# Side-chain edits in a minibinder against a putative phosphate butyryltransferase

The target was a putative phosphate butyryltransferase from Pseudomonadota, possibly a single domain of it.

Target sequence: METLTNRTFDELKVGDSASLVRTLTHRDIELFAAVSGDFNPAHVDPEFAKTDIFHGVVVHGMLGAALISTVLGTKLPGPGTIYLDQTLQFRHPVRVGDTLTVTLTVSEKMPKNHRVNLDCKAVNQKGEEVITGVATVMAPTEKISRPRVALPQVEVRDGPAQ

Starting binder sequence: GYLDELKKTEKEAKELKKAAEKALKKASGAKAKRLKYIIDDLEAIIDSIEDFMKPYKAGKVSEEIMEDALEEFGEIIEDLRKRLKRLQ

Predicted complex (target, then binder):
């Protein structure tokens, strides 16, 4: 079983980095729209989207940015991290099927209050920086190691939500 | 190496895409919509695999990121395979 293990404030060093790779699919967009309520036709209406945005659906900027939270909560610093602040710049549209490499790098440690700044960058498969920003967190002070919890299977079906 | 694994993964995606296209010929309504999304996702995965080869050859993608990409592609392909099976 996969185990999530953190890095404590004392273990972190400026320059430490972690990454994840995620391909964003039609299913991801539909699930994000359903849970967030963001039904902007640019994301969920192919007929509308093909008229204006390079002939296709684009991914919610915030869905792409949500991958930063994944790195913070599961990799660097990982479990026990408290998310405090996030700046974001959406530099290029993210299209359906783009594969994003999201990398966070520790840029500053503030010993009082165990705060850490991390530079955030999402780069698509063509090497373009599509999202940039800075995360501020409180890093955990104790080592945590927990098994990864299995999530329920989710199925998308056509029709109105209840 | 990683280039060989990318090519193997690309072949798997292409084979699954052909199976989805065959299923689409027999489908209508909501089932056809779901199959078209599976096909679109597979086309995008194939393109992403091909796009990754160039920066990897140029030394601009670490081996750790390449391992993560191969794992991600494999997971998506298996999820799409299960969805295709349920639609048939």
């Amino acid at each position: 079983m996969e185990t999530l293990t953190n890095r404590t404030f004392d273990e972190l060093k400026v320059g430490d980095s972690a990454s994840l790779v995620r391909t964003l699919t039609h299913r991801d967009i539909e699930l994000f729209a359903a849970v967030s309520g963001d039904f902007n036709p640019a994301h969920v209406d192919p007929e509308f989207a093909k008229t204006d945005i390079f002939h296709g659906v684009v991914v919610h900027g915030m869905l792409g940015a949500a991958l930063i939270s994944t790195v913070l909560g599961t990799k660097l610093p990982g479990p026990g991290t408290i998310y405090l602040d996030q700046t974001l710049q959406f530099r290029h549209p993210v299209r359906v099927g783009d594969t994003l490499t999201v990398t966070l790098t520790v840029s500053e440690k503030m010993p009082k209050n165990h705060r850490v700044n991390l530079d955030c960058k999402a780069v698509n498969q063509k090497g373009e920086e599509v999202i940039t920003g800075v995360a501020t967190v409180m890093a955990p002070t104790e080592k945590i190691s927990r098994p990864r919890v299995a999530l329920p299977q989710v199925e998308v079906r056509d029709g109105p939500a209840q | 190496g990683y280039l060989d694994e990318l090519k193997k993964t690309e072949k798997e995606a292409k084979e699954l895409k052909k199976a989805a296209e065959k299923a689409l010929k027999k489908a209508s309504g909501a089932k056809a919509k779901r199959l078209k999304y599976i096909i679109d996702d597979l086309e995008a995965i194939i393109d992403s695999i091909e796009d990754f080869m160039k920066p990897y050859k140029a030394g601009k993608v670490s081996e750790e990121i390449m391992e993560d990409a191969l794992e991600e592609f494999g997971e998506i392909i298996e999820d799409l395979r299960k969805r295709l099976k349920r639609l048939q």

All structures and binding effects described here were predicted by computation, and none was measured.

## I to M at position 76 and R to K at position 86

The first mutant changed two residues in the binder's third helix: I76, which rested against target T23, and R86, which formed a salt bridge with target E155. It showed greatly reduced predicted binding relative to the starting design, which remained the template, the best design so far. The mutant could not be placed reliably on the target, so contacts could not explain the loss or assign it to either edit.

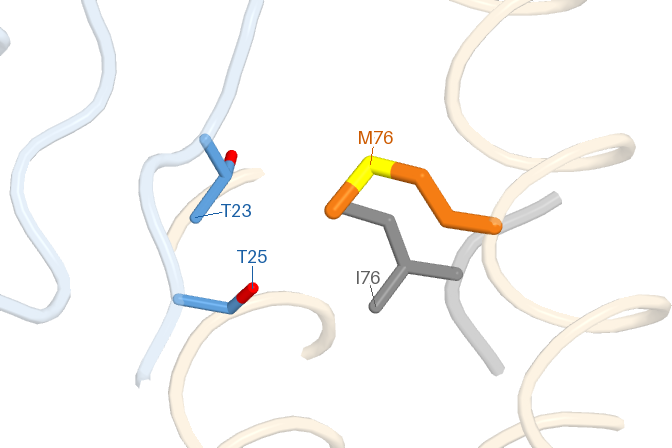
I to M at binder position 76 near target T23 and T25, with the old side chain gray, the new one orange and target residues blue. Each close-up shows one of several predicted models, with close polar atoms joined by dashes; the text counts only contacts that most of the models share.

## K to R at position 33 and Y to N at position 37

In the binder's second helix, K33 lay against target D158 and paired with its charge, while Y37 covered target H26 and E30. Predicted binding strength for the mutant seemed lower than for the template, which was kept. R33 preserved the salt bridge but not the packing, and N37 reached only H26. Reduced surface contact at either position may have been responsible.

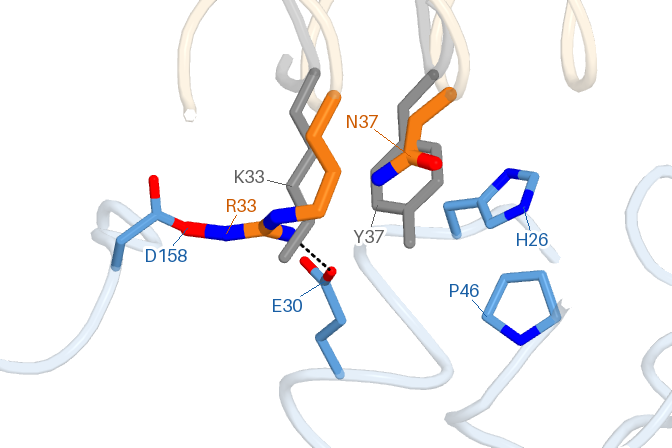
K to R at position 33 and Y to N at position 37, with target H26, E30, P46 and D158.

## R to N at position 34

Binder R34, also in the second helix, formed salt bridges with target E30 and D158. Versus the template, the mutant was predicted to bind worse and was set aside. N34 hydrogen-bonded to D158, but both bridges were gone, as was that of binder K33. This acidic patch probably favored a long, positive side chain over a short, neutral one.

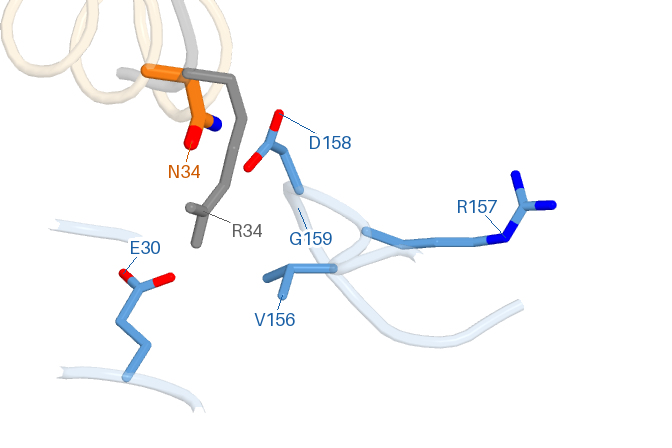
R to N at position 34, with target E30 and the segment from V156 to G159.

## P to Q at position 55

Binder P55, late in the second helix, only grazed target Q125. The mutant showed greatly improved predicted binding and became the template. Q55 made light contact with the target loop from Q125 to G127, which hardly explained so large a gain. Proline lacks a backbone amide hydrogen and disrupts helices, so its removal may have steadied the helix. Later models of the template also showed Q55 hydrogen-bonding to the backbone of target K126.

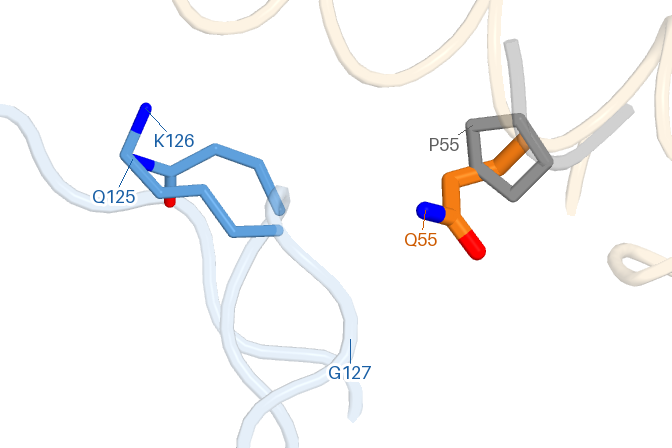
P to Q at position 55, with target Q125, K126 and G127.

## A to S at position 30 and F to Y at position 73

Binder A30 sat against target D158, and binder F73, in the third helix, against target T99. Computed binding strength seemed higher than for the template, and both edits were carried forward. Each added a hydroxyl that hydrogen-bonded to the existing partner while preserving the packing. Binder D40 also gained contact with target H26, although binder D51 lost a salt bridge to target K126. The new hydrogen bonds plausibly helped, but their contributions could not be separated.

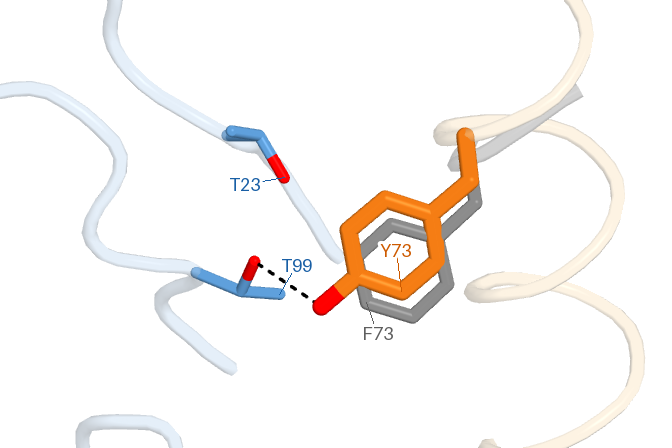
F to Y at position 73, with target T23 and T99.

## R to A at position 34, F to W at position 52 and Q to R at position 55

Along the binder's second helix, R34 bridged target E30 and D158, F52 touched target Q125, and Q55 bonded to the backbone of target K126. Versus the template, the mutant was predicted to bind far worse and was dropped. W52 added contact with target T99, but A34 lost both salt bridges, R55 lost the backbone bond, and binder S30 no longer bonded to D158. The result agreed with the earlier cost of replacing R34, though all three edits could have contributed.

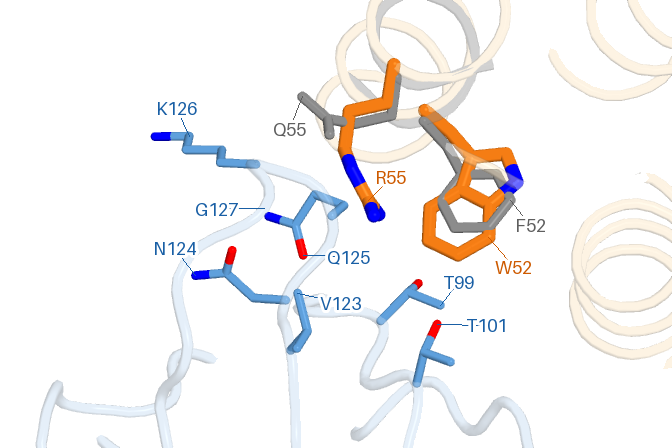
F to W at position 52 and Q to R at position 55, with target T99, T101 and V123 to G127.

## S to E at position 48 and F to R at position 52

Binder S48, in the second helix, hydrogen-bonded to target Q125 and the backbone of target G97, while binder F52 leaned on Q125. The mutant showed sharply reduced predicted binding, and the template stood. The binder shifted, with E48 bonding to target T23 and R52 only brushing target V21. Binder S30 and K33 lost their bonds to target D158. The long, charged replacements probably did not fit the original arrangement.

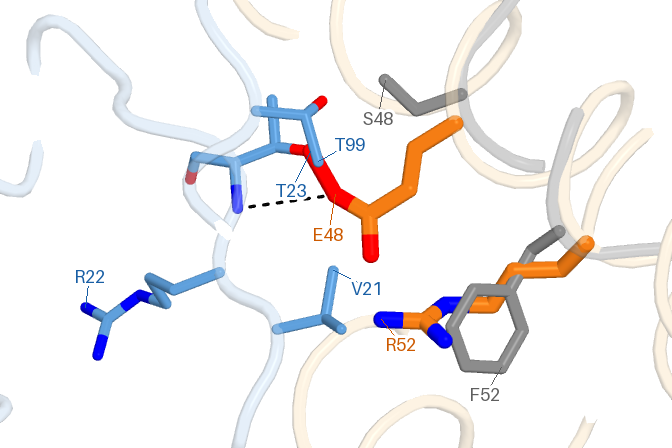
S to E at position 48 and F to R at position 52, with target V21 to T23 and T99, the old binder overlaid on the new pose.

## S to K at position 48

This mutant changed only binder S48, the hydrogen-bonding partner of target G97 and Q125. Its predicted binding strength seemed far lower than the template's, and it was discarded. K48 lay against target T99 without either bond, and the binder again shifted and lost the S30 and K33 bonds to target D158. With a similar displacement following side chains of opposite charge, size seemed a likelier cause than charge.

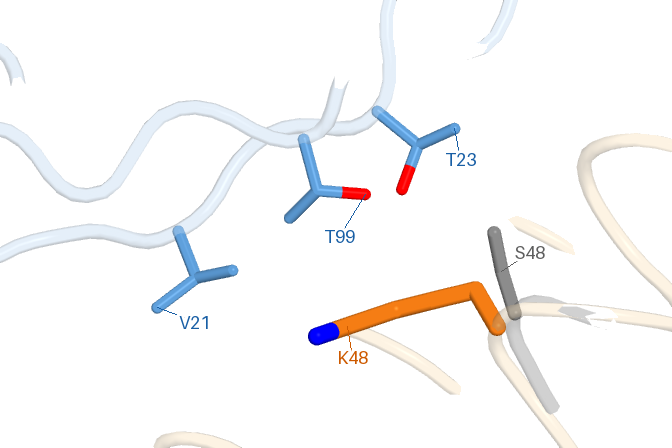
S to K at position 48, with target V21, T23 and T99, the old binder overlaid on the new pose.

## E to K at position 72

Binder E72, in the third helix, lay along a target strand, forming a salt bridge with R22 and a hydrogen bond to the backbone of T23. Versus the template, the mutant was expected to bind worse and was not retained. K72 made only slight contact with target V21, and a new bond from binder D68 to the V21 backbone apparently did not compensate. Lysine could neither pair with arginine nor accept a hydrogen bond, which probably accounted for the decline.

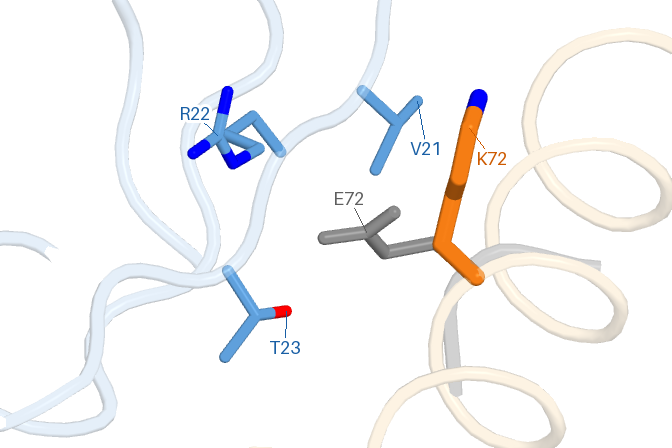
E to K at position 72, with target V21, R22 and T23.

## D to Y at position 68

Binder D68, one turn earlier in that helix, touched target V21. The mutant showed essentially unchanged predicted binding, so the template was kept. Y68 met both V21 and target S19, suggesting that there was room for a ring here but little to gain from it.

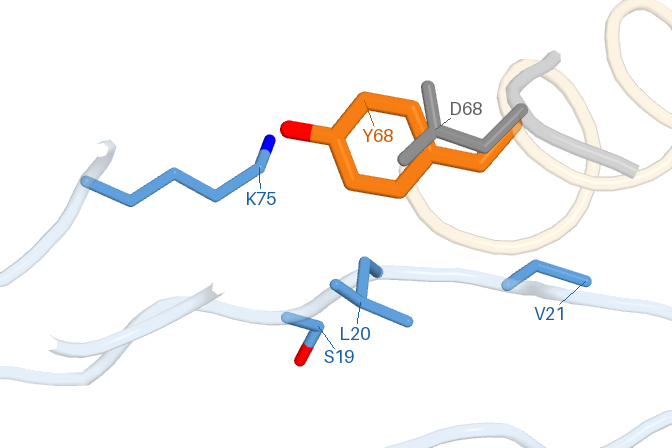
D to Y at position 68, with target S19, L20, V21 and K75.

## Y to K at position 37, S to Y at position 48 and R to L at position 83

In the template, binder Y37 contacted target H26, E30 and P46, and binder S48 bonded to target G97 and Q125. Binder R83, in the third helix, lay against the like-charged target R27. Modelled binding strength seemed far lower for the mutant, which was rejected. K37 formed a salt bridge with E30, and L83 skimmed target V156. Y48 met target V21 and T99 without the serine's hydrogen bonds, and binder S30 and K33 lost their bonds to target D158. Bulk at position 48 was a plausible cause and could have masked any benefit from the other edits.

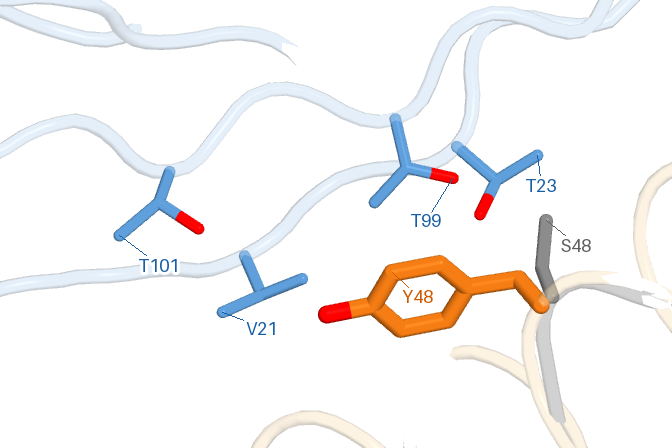
S to Y at position 48, with target V21, T23, T99 and T101, the old binder overlaid on the new pose.

## D to H at position 41, A to I at position 44 and F to H at position 52

In the second helix, binder D41 touched target T25 and H26 and bonded to the H26 backbone. Binder A44 sat against target G97, and binder F52 against target Q125. Versus the template, the mutant was predicted to bind far worse and went no further. No dependable placement emerged. Loss of the aspartate's bond or crowding at G97 was conceivable, but there were no contacts to confirm either.

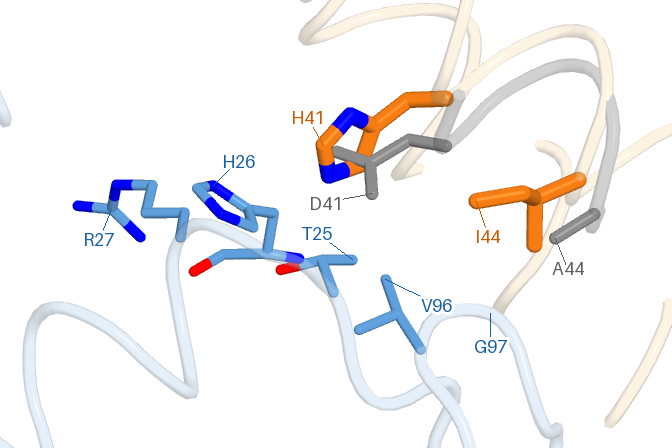
D to H at position 41 and A to I at position 44, with target T25 to R27, V96 and G97.

## D to A at position 41 and F to Y at position 52

This mutant again replaced binder D41, which bonded to the target H26 backbone, and binder F52, beside target Q125. It showed greatly reduced predicted binding, leaving the template in place. Y52 added contact with target T99 and a hydrogen bond to target T101. A41, however, made no lasting contact, and nearby binder Y37 lost touch with target E30 and P46. This suggested that D41 anchored the region, although neither edit was tested alone.

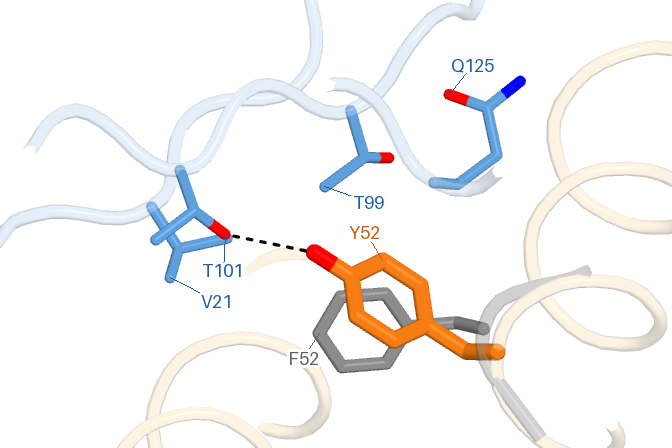
F to Y at position 52, with target V21, T99, T101 and Q125.

## I to L at position 76

Binder I76 rested on target T23. Predicted binding strength for the mutant seemed level with the template, which was retained. L76 touched both T23 and target T25, and the two similarly sized hydrophobic residues appeared interchangeable here.

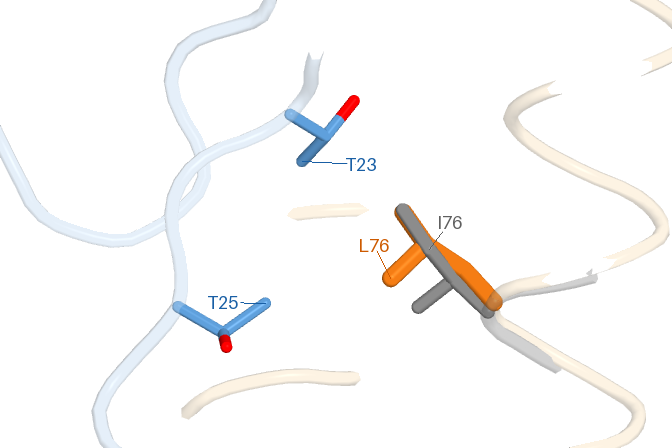
I to L at position 76, with target T23 and T25.

## Y to S at position 37 and S to L at position 48

Binder Y37 spanned target H26, E30 and P46, while binder S48 bonded to target G97 and Q125. Versus the template, the mutant was computed to bind far worse and was discarded. Its position on the target was too uncertain for contacts to be read. The outcome was consistent with earlier mutants that lost the ring at 37 or enlarged the side chain at 48.

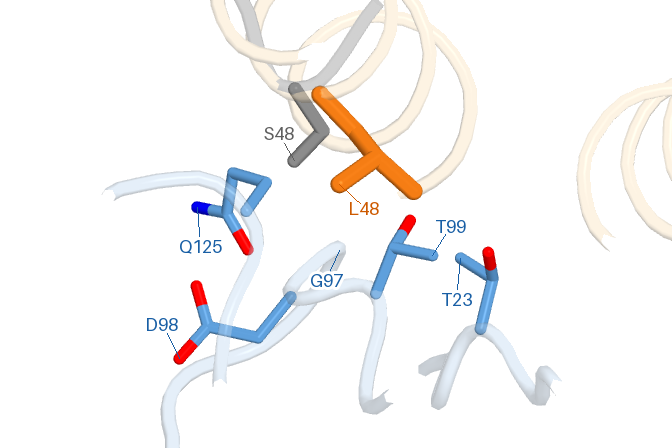
S to L at position 48, with target T23, G97 to T99 and Q125, the mutant overlaid on the earlier design's pose.

## F to H at position 52, A to V at position 69 and E to R at position 75

Binder F52 touched target Q125. In the third helix, binder A69 scarcely reached target V21, and binder E75 had no consistent partner. The mutant showed improved predicted binding and became the template. H52 contacted target T99 as well as Q125, and V69 settled against V21, whereas R75 lay near the like-charged target R22. Binder I45 and I76 gained contact with target T23 and T25, respectively, and binder S48 exchanged its bond to target G97 for one to T99. Closer packing may have outweighed any repulsion, but no single edit could be credited. Histidine at 52 was evidently tolerated, which pointed to positions 41 and 44 as the likelier problem in the earlier mutant containing it.

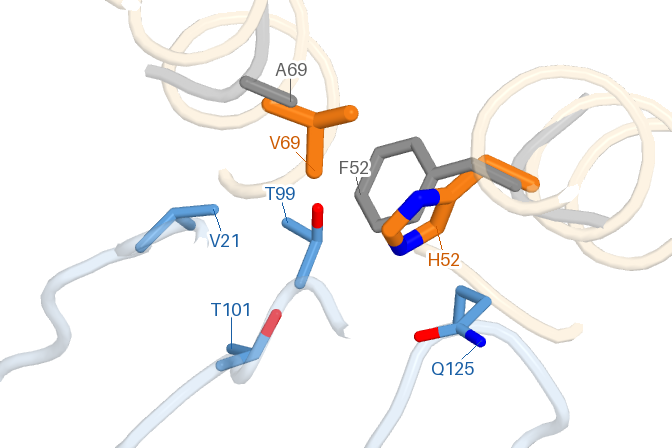
F to H at position 52 and A to V at position 69, with target V21, T99, T101 and Q125.

## The final design

The last mutant was the best overall, with a confidently modelled interface and far better predicted binding than the starting design. It carried six edits: A to S at position 30, F to H at 52, P to Q at 55, A to V at 69, F to Y at 73 and E to R at 75.

Final binder sequence: GYLDELKKTEKEAKELKKAAEKALKKASGSKAKRLKYIIDDLEAIIDSIEDHMKQYKAGKVSEEIMEDVLEEYGRIIEDLRKRLKRLQ

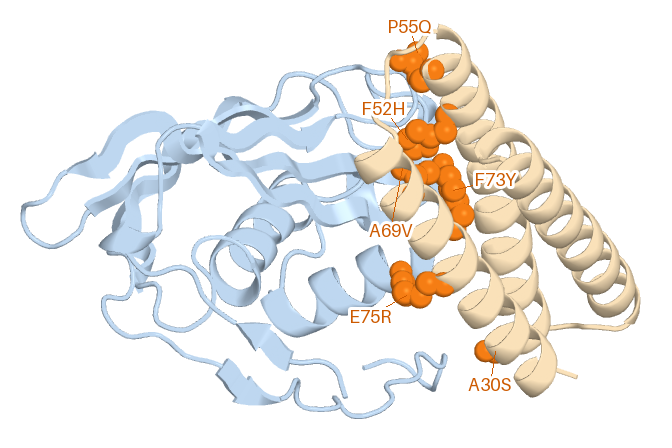
The final complex, with the target pale blue, the binder pale orange and side chains differing from the start shown as orange spheres.

## What the predictions favored for this target

Edits made singly gave the clearest guidance. The predictions favored positively charged R34 facing target E30 and D158, small, polar S48 near target G97, T99 and Q125, glutamine instead of proline at position 55, and acidic E72 beside target R22 and the T23 backbone.

Combined edits gave more tentative support to aromatic Y37 against target H26 and E30, and to D41 bonded to the H26 backbone. The best design also kept K33 paired with target D158 and small A44 against target G97. It placed hydroxyls at binder positions 30 and 73 toward target D158 and T99, a histidine ring at 52 between target T99 and Q125, and valine at 69 against target V21. Position 68 accepted aspartate or tyrosine, and position 76 isoleucine or leucine.

The predictions argued against enlarging binder position 48, since every mutant that did so fared far worse. They also disfavored removing the charge at 34, reversing it at 72 and, less certainly, replacing Y37 or D41.